# Tuning a nanobody against ribonuclease P protein component 2

How do you grip a surface that is both greasy and charged? This site on ribonuclease P protein component 2 mixes methionine and leucine side chains with arginines and acidic groups, spread over helices and the edge of a strand. A binder has to cover the nonpolar parts without robbing the polar ones of hydrogen-bond partners.

Target sequence: MSRRMRRRYLALKVVSEQPIKGRDIMDAVLKAVLQLFGEYGASQASLSLIKCNSQKNYAIVRCSHTAVDMIRASVASITEMNEKPAAIHVLRVSGTLRTLRKKALLQG

Starting nanobody: QVQLQESGGGSVQAGGSLKLSCAASGRTSIIQLMGWFRQAPGQDREFVATISRDGDTNYADSVKGRFTISRDNAKNTGYLQMNSLKPEDTAVYYCAASHYDGFRDEEFFKYWGQGTQVTVSS

Every structure here, and every verdict on whether binding rose, fell or held, came from computation rather than measurement. Numbering runs sequentially along each chain, not by an antibody scheme, and residues belong to the nanobody unless labelled as the target's.

In the starting model, CDR1 (the first binding loop) met target Glu39, CDR2 met target Arg7, and CDR3 lay along the target strand around Ser48. Each design was built on the parent sequence, meaning the best one so far, and compared with it.

Design 1. Glu107Asp + Lys110Ser changed CDR3, where the Glu107 backbone hydrogen-bonded to target Arg23 and Lys110 only grazed that arginine. The predicted binding outcome was a loss. Asp107 kept the backbone bond and Ser110 added a hydrogen bond to the same arginine, so the contacts did not explain the decline.

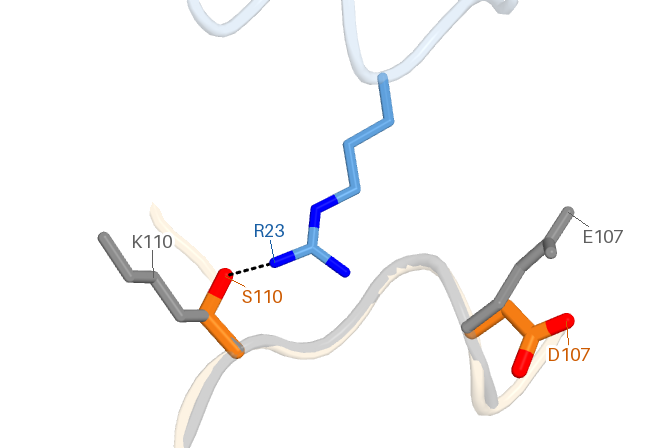
Glu107Asp + Lys110Ser beside target Arg23, with old side chains in gray, new ones in orange and target residues in blue. The close-ups each come from a single predicted structure, whose polar contacts are dashed; the text counts only contacts that most of the models share.

Design 2. Asp101Ser + Phe103Ile addressed the strand. Asp101 paired backbone to backbone with target Leu47 and Leu49 and rested on target Ser48, while Phe103 leaned on target Leu49. The variant behaved as an improved binder in the model and became the parent sequence. Ser101 kept the pairing and, along with the Gly102 backbone, hydrogen-bonded to target Ser48; Ile103 still met target Leu49. Tyr100 lost touch with target Asp27. A small, neutral hydroxyl plausibly suited the strand better than a carboxylate, though the two substitutions were not separated.

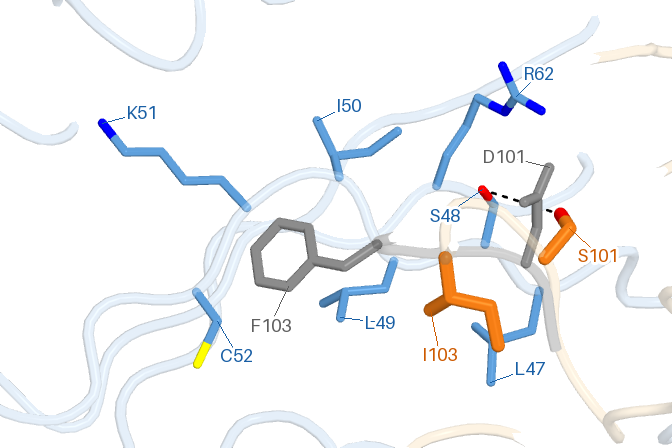
Asp101Ser + Phe103Ile against target Leu47, Ser48 and Leu49.

Design 3. Tyr100Val + Gly102Ser replaced a ring that lay on target Met26 and Leu47, and the glycine bonded to target Ser48. This variant was predicted to be a far worse binder than the parent sequence. No reliable bound arrangement emerged. Valine may have been too short to span the nonpolar patch, or the loop may have needed glycine's flexibility.

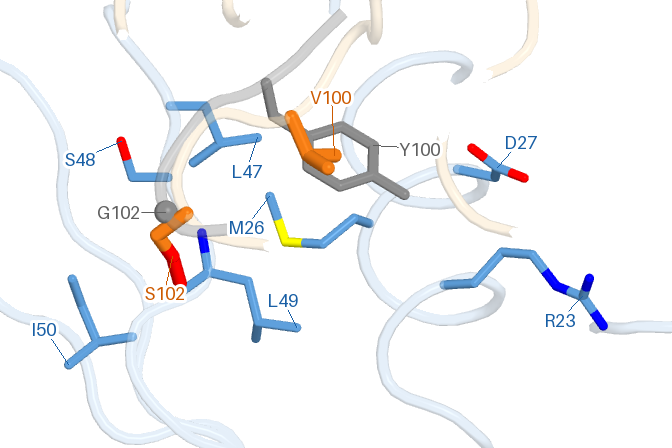
Tyr100Val + Gly102Ser near target Met26, Leu47 and Ser48.

Design 4. Ser101Thr + Ile103Gly altered the strand-pairing serine and the side chain resting on target Leu49. The computed outcome was a loss. Thr101 preserved the pairing, but Gly103 made no lasting contact, and the backbone bonds from positions 101 and 102 to target Ser48 disappeared. Less nonpolar cover and a looser loop were both possible causes.

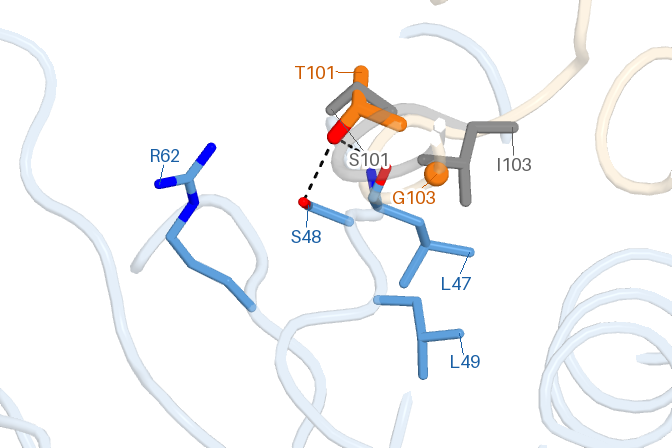
Ser101Thr + Ile103Gly beside target Leu47, Ser48 and Leu49.

Design 5. Ile30Leu + Glu107Asp paired a CDR1 residue that touched target Glu39 with the residue whose backbone held target Arg23. The variant was modelled as an improved binder and became the parent sequence. Leu30 reached target Leu34 as well as Glu39, while Asp107 kept the backbone bond. Tyr100 regained its hydrogen bond to target Asp27, and Phe108 met target Gly22. Leucine branches farther from the backbone than isoleucine, which may have improved the fit against the helices, although it was not tested alone.

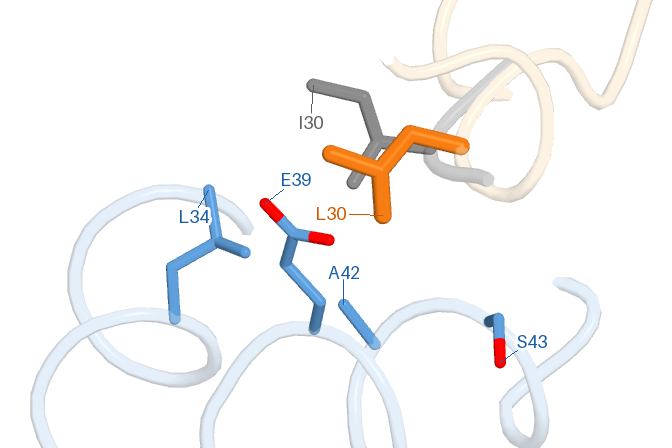
Ile30Leu near target Leu34, Glu39 and Ala42.

Design 6. Tyr100Arg + Ser101Asp changed the tyrosine touching target Met26, Asp27 and Leu47, and the serine on the strand. A far worse binder was predicted. Arg100 formed a salt bridge with target Asp27 but left target Leu47, and Asp101 lost the backbone pairing with that leucine and the hydrogen bonds to target Ser48. A new charge pair apparently could not make up for a disturbed grip on the strand.

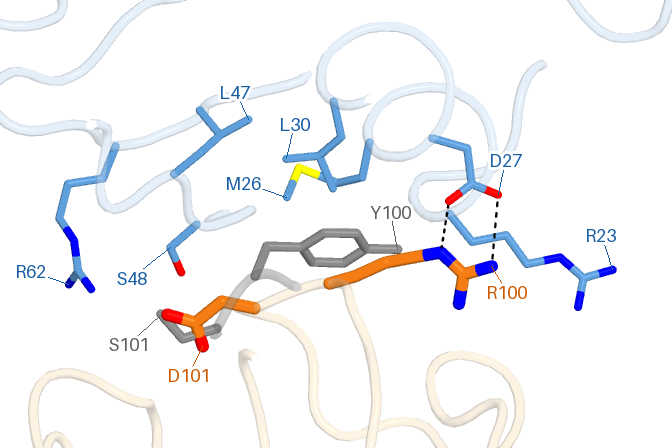
Tyr100Arg + Ser101Asp among target Met26, Asp27, Leu47 and Ser48.

Design 7. Phe108Ser + Lys110Ser replaced a ring lying against target Gly22, Arg23 and Leu49, and a lysine with no steady contact. The predicted outcome was a gain, and this became the parent sequence. Ser108 only brushed target Arg23, while Ser110 hydrogen-bonded to it. Tyr100 gave up its bond to target Asp27 and took over contact with target Leu49 from Ile103. Removing bulk may have let the loop settle. Removing a positive charge near arginine could also have helped, though Lys110Ser had been part of the loss in design 1.

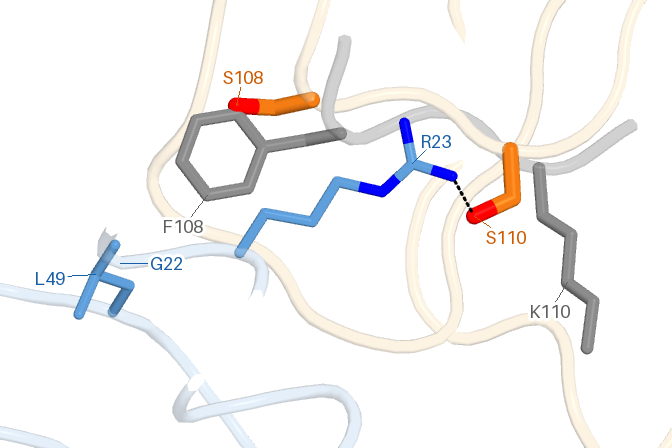
Phe108Ser + Lys110Ser beside target Gly22, Arg23 and Leu49.

Design 8. Asn58Asp + Ser101Thr combined a CDR2 residue lacking steady contacts with the serine bonded to target residues 47 to 49. In the model, the variant bound about as well as the parent sequence, which was retained. Asp58 stayed out of contact, Thr101 kept most of serine's bonds, and Asp56 lost its salt bridge to target Arg7. Threonine seemed tolerable here, probably because it also offered a small side chain with a hydroxyl.

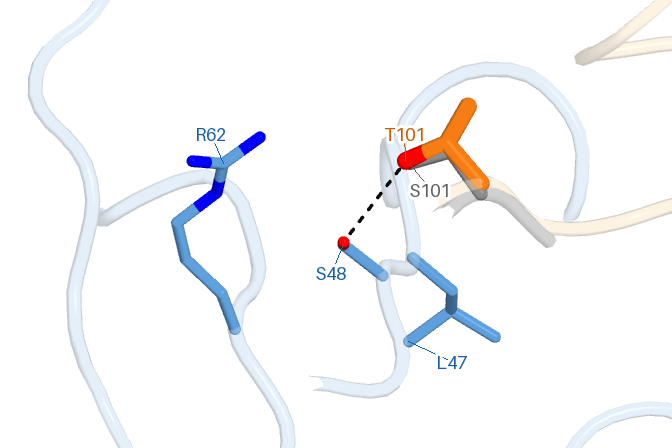
Ser101Thr beside target Leu47, Ser48 and Arg62.

Design 9. Ile103Leu + Phe109Trp changed two peripheral residues: Ile103 now had no steady contact, and Phe109 just skimmed target Arg23. The variant was predicted to bind far worse. Leu103 grazed target Leu49 and Trp109 made no lasting contact, while Tyr100 lost target Leu49 and Ser110 lost target Arg23. These positions may have mattered by shaping the loop for their neighbours.

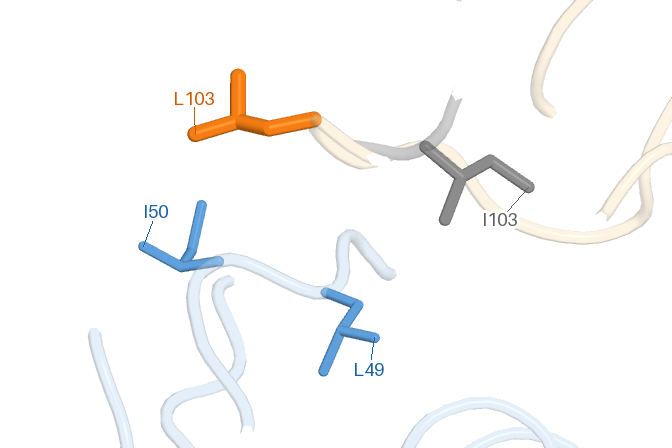
Ile103Leu near target Leu49 and Ile50.

Design 10. Gln32Asn + Ile103Leu shortened the CDR1 residue resting on target Ser46 and again changed the non-contacting isoleucine. The computed outcome was a large loss. Asn32 hydrogen-bonded to the backbone of target Leu47, and Leu103 lay against target Arg23 and Leu49. However, Leu30 lost target Leu34, and Tyr100 again lost target Leu49. Leucine at 103 may have competed with the tyrosine, though Asn32 could equally have contributed.

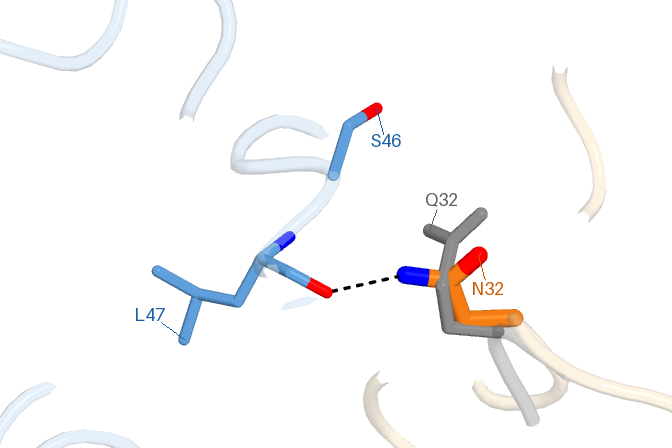
Gln32Asn beside target Ser46 and Leu47.

Design 11. His99Asn + Ser101Thr altered the strand-pairing serine and a histidine that lay on target Met26 and Leu30 and hydrogen-bonded to target Asp27. The variant behaved as a weaker binder in the model. Asn99 kept only a glancing contact with target Leu30, while Thr101 maintained the pairing. Since threonine had been tolerated in design 8, the likelier cause was losing a ring that offered both a flat face and a polar edge.

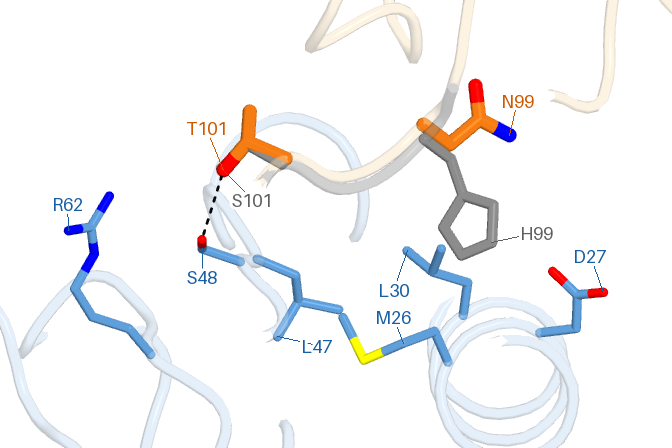
His99Asn + Ser101Thr near target Met26, Asp27, Leu30 and Ser48.

Design 12. Tyr100Ser + Ser110Thr replaced the ring covering target Met26, Leu47 and Leu49, and the serine bonded to target Arg23. The prediction was for a far worse binder, with no dependable docked structure. Threonine retained a hydroxyl, so suspicion fell mainly on Ser100, which was presumably too small and polar to cover that patch.

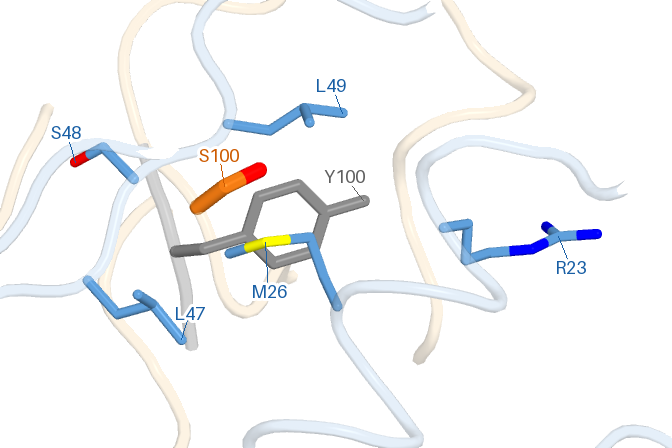
Tyr100Ser near target Met26, Leu47 and Leu49.

Design 13. Gln32Thr + Ser108Tyr changed the glutamine on target Ser46 and the serine at the fringe of target Arg23. The predicted outcome was a large loss. Thr32 made no steady contact, whereas Tyr108 met target Gly22, Arg23 and Leu49. Tyr100 gained hydrogen bonds to target Met26 and Asp27 but left target Leu49. The restored ring may have crowded Tyr100, or the shorter residue at 32 may have lacked the necessary reach.

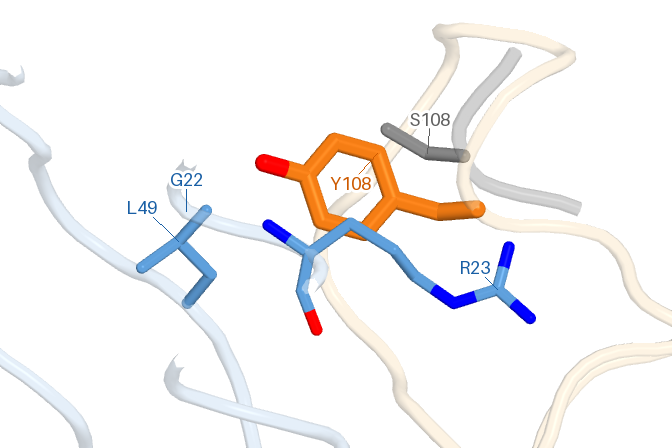
Ser108Tyr against target Gly22, Arg23 and Leu49.

Design 14. His99Asn + Phe109Trp revisited the histidine on target Met26, Asp27 and Leu30, and the phenylalanine skimming target Arg23. The variant was modelled as a severely compromised binder. Asn99 again shed nearly all of histidine's contacts, and Trp109 added none. As in designs 9 and 11, Ser110 lost its bond to target Arg23. The steeper fall than in design 11 suggested that tryptophan's bulk carried its own cost.

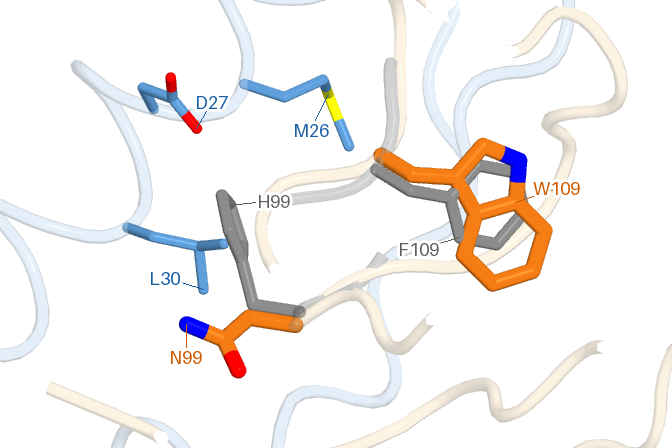
His99Asn + Phe109Trp with target Met26, Asp27 and Leu30.

Design 15. Asp54Tyr + Tyr100Val replaced a salt-bridge partner of target Arg7 and the ring on target Met26, Leu47 and Leu49. This variant was expected to bind far worse than the parent sequence, and its placement on the target was uncertain. The echo of design 3 pointed toward valine, leaving the importance of Asp54 unresolved.

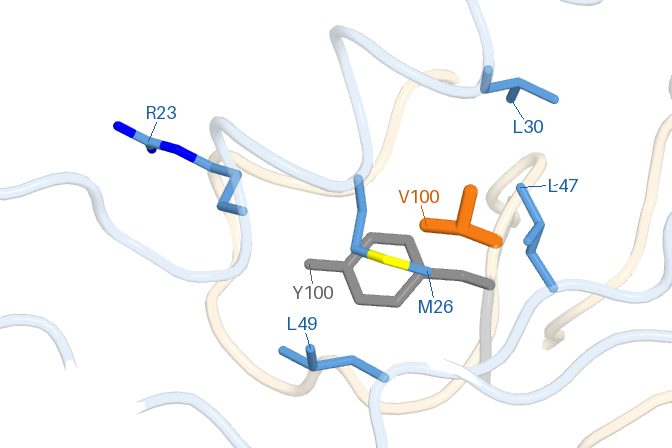
Tyr100Val near target Met26, Leu47 and Leu49.

Design 16. Asp56Ser + Tyr100Arg changed that same tyrosine and an aspartate that formed salt bridges with target Arg7 and Arg62. The computed outcome was a large loss, without a trustworthy model of the complex. Arginine was long enough to reach the patch, but its charged tip probably made a poor substitute for an aromatic face, consistent with design 6.

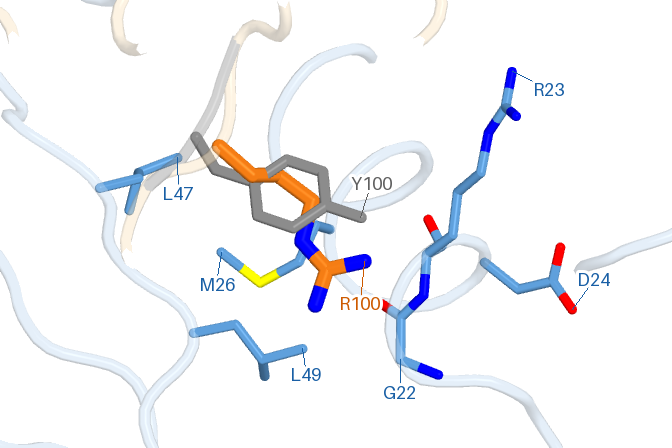
Tyr100Arg, with the variant overlaid on the earlier design's pose, near target Arg23, Met26, Leu47 and Leu49.

Design 17. Asp56Asn + Asp107Glu neutralized the aspartate bridging target Arg7 and Arg62 and lengthened the residue whose backbone held target Arg23. Predicted binding was about equal to that of the parent sequence, which stayed in place. Asn56 made no steady contact, and Glu107 kept the backbone bond. Those salt bridges seemed to add little, perhaps because water competed for the charges, and a bond made through the backbone could plausibly accept either acid.

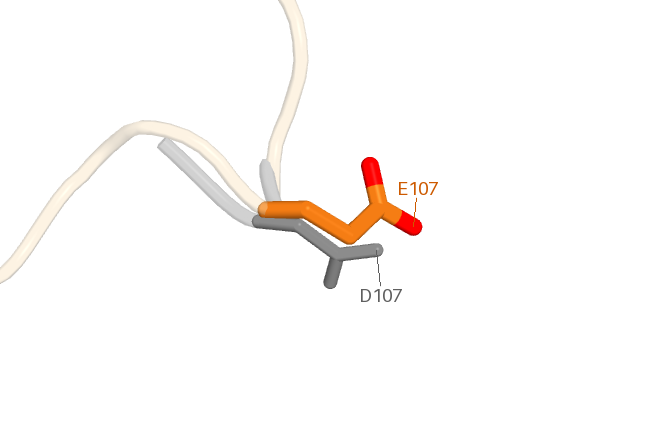
Asp107Glu, with no target residue close enough to be drawn.

The best sequence overall was design 7, predicted to bind far better than the start and modelled with a confident interface. It carried Ile30Leu + Asp101Ser + Phe103Ile + Glu107Asp + Phe108Ser + Lys110Ser.

Final nanobody: QVQLQESGGGSVQAGGSLKLSCAASGRTSLIQLMGWFRQAPGQDREFVATISRDGDTNYADSVKGRFTISRDNAKNTGYLQMNSLKPEDTAVYYCAASHYSGIRDEDSFSYWGQGTQVTVSS

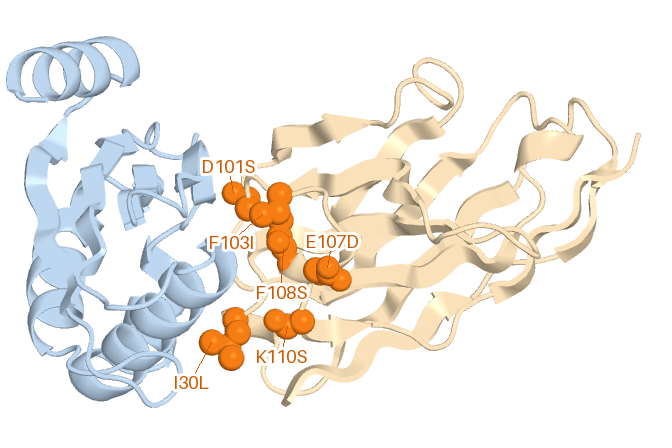
The final complex, with the target in pale blue, the nanobody in pale orange and side chains that differ from the start as orange spheres.

For this target, the predictions favored an interface centred on three consecutive CDR3 residues. His99 supplied a polar ring for target Met26, Asp27 and Leu30. Tyr100 covered target Met26, Leu47 and Leu49, and every design replacing it fared far worse. Position 101 suited a small hydroxyl residue, serine or possibly threonine, that paired with the strand and hydrogen-bonded to target Ser48.

Around that core, they favored Leu30 against target Leu34, Gln32 reaching target Ser46, and serines at 108 and 110 beside target Arg23. Arg27 and Ser29 held target Glu39 but were never varied, and the charge at 56 looked dispensable.

Because substitutions always came in pairs, individual blame remained an inference. Still, the predictions argued against small or charged residues at 100, asparagine at 99, shorter side chains at 32, leucine or glycine at 103, and added bulk at 108 or 109. New contacts at the rim were best avoided when they came at the expense of Tyr100's hold on the nonpolar patch.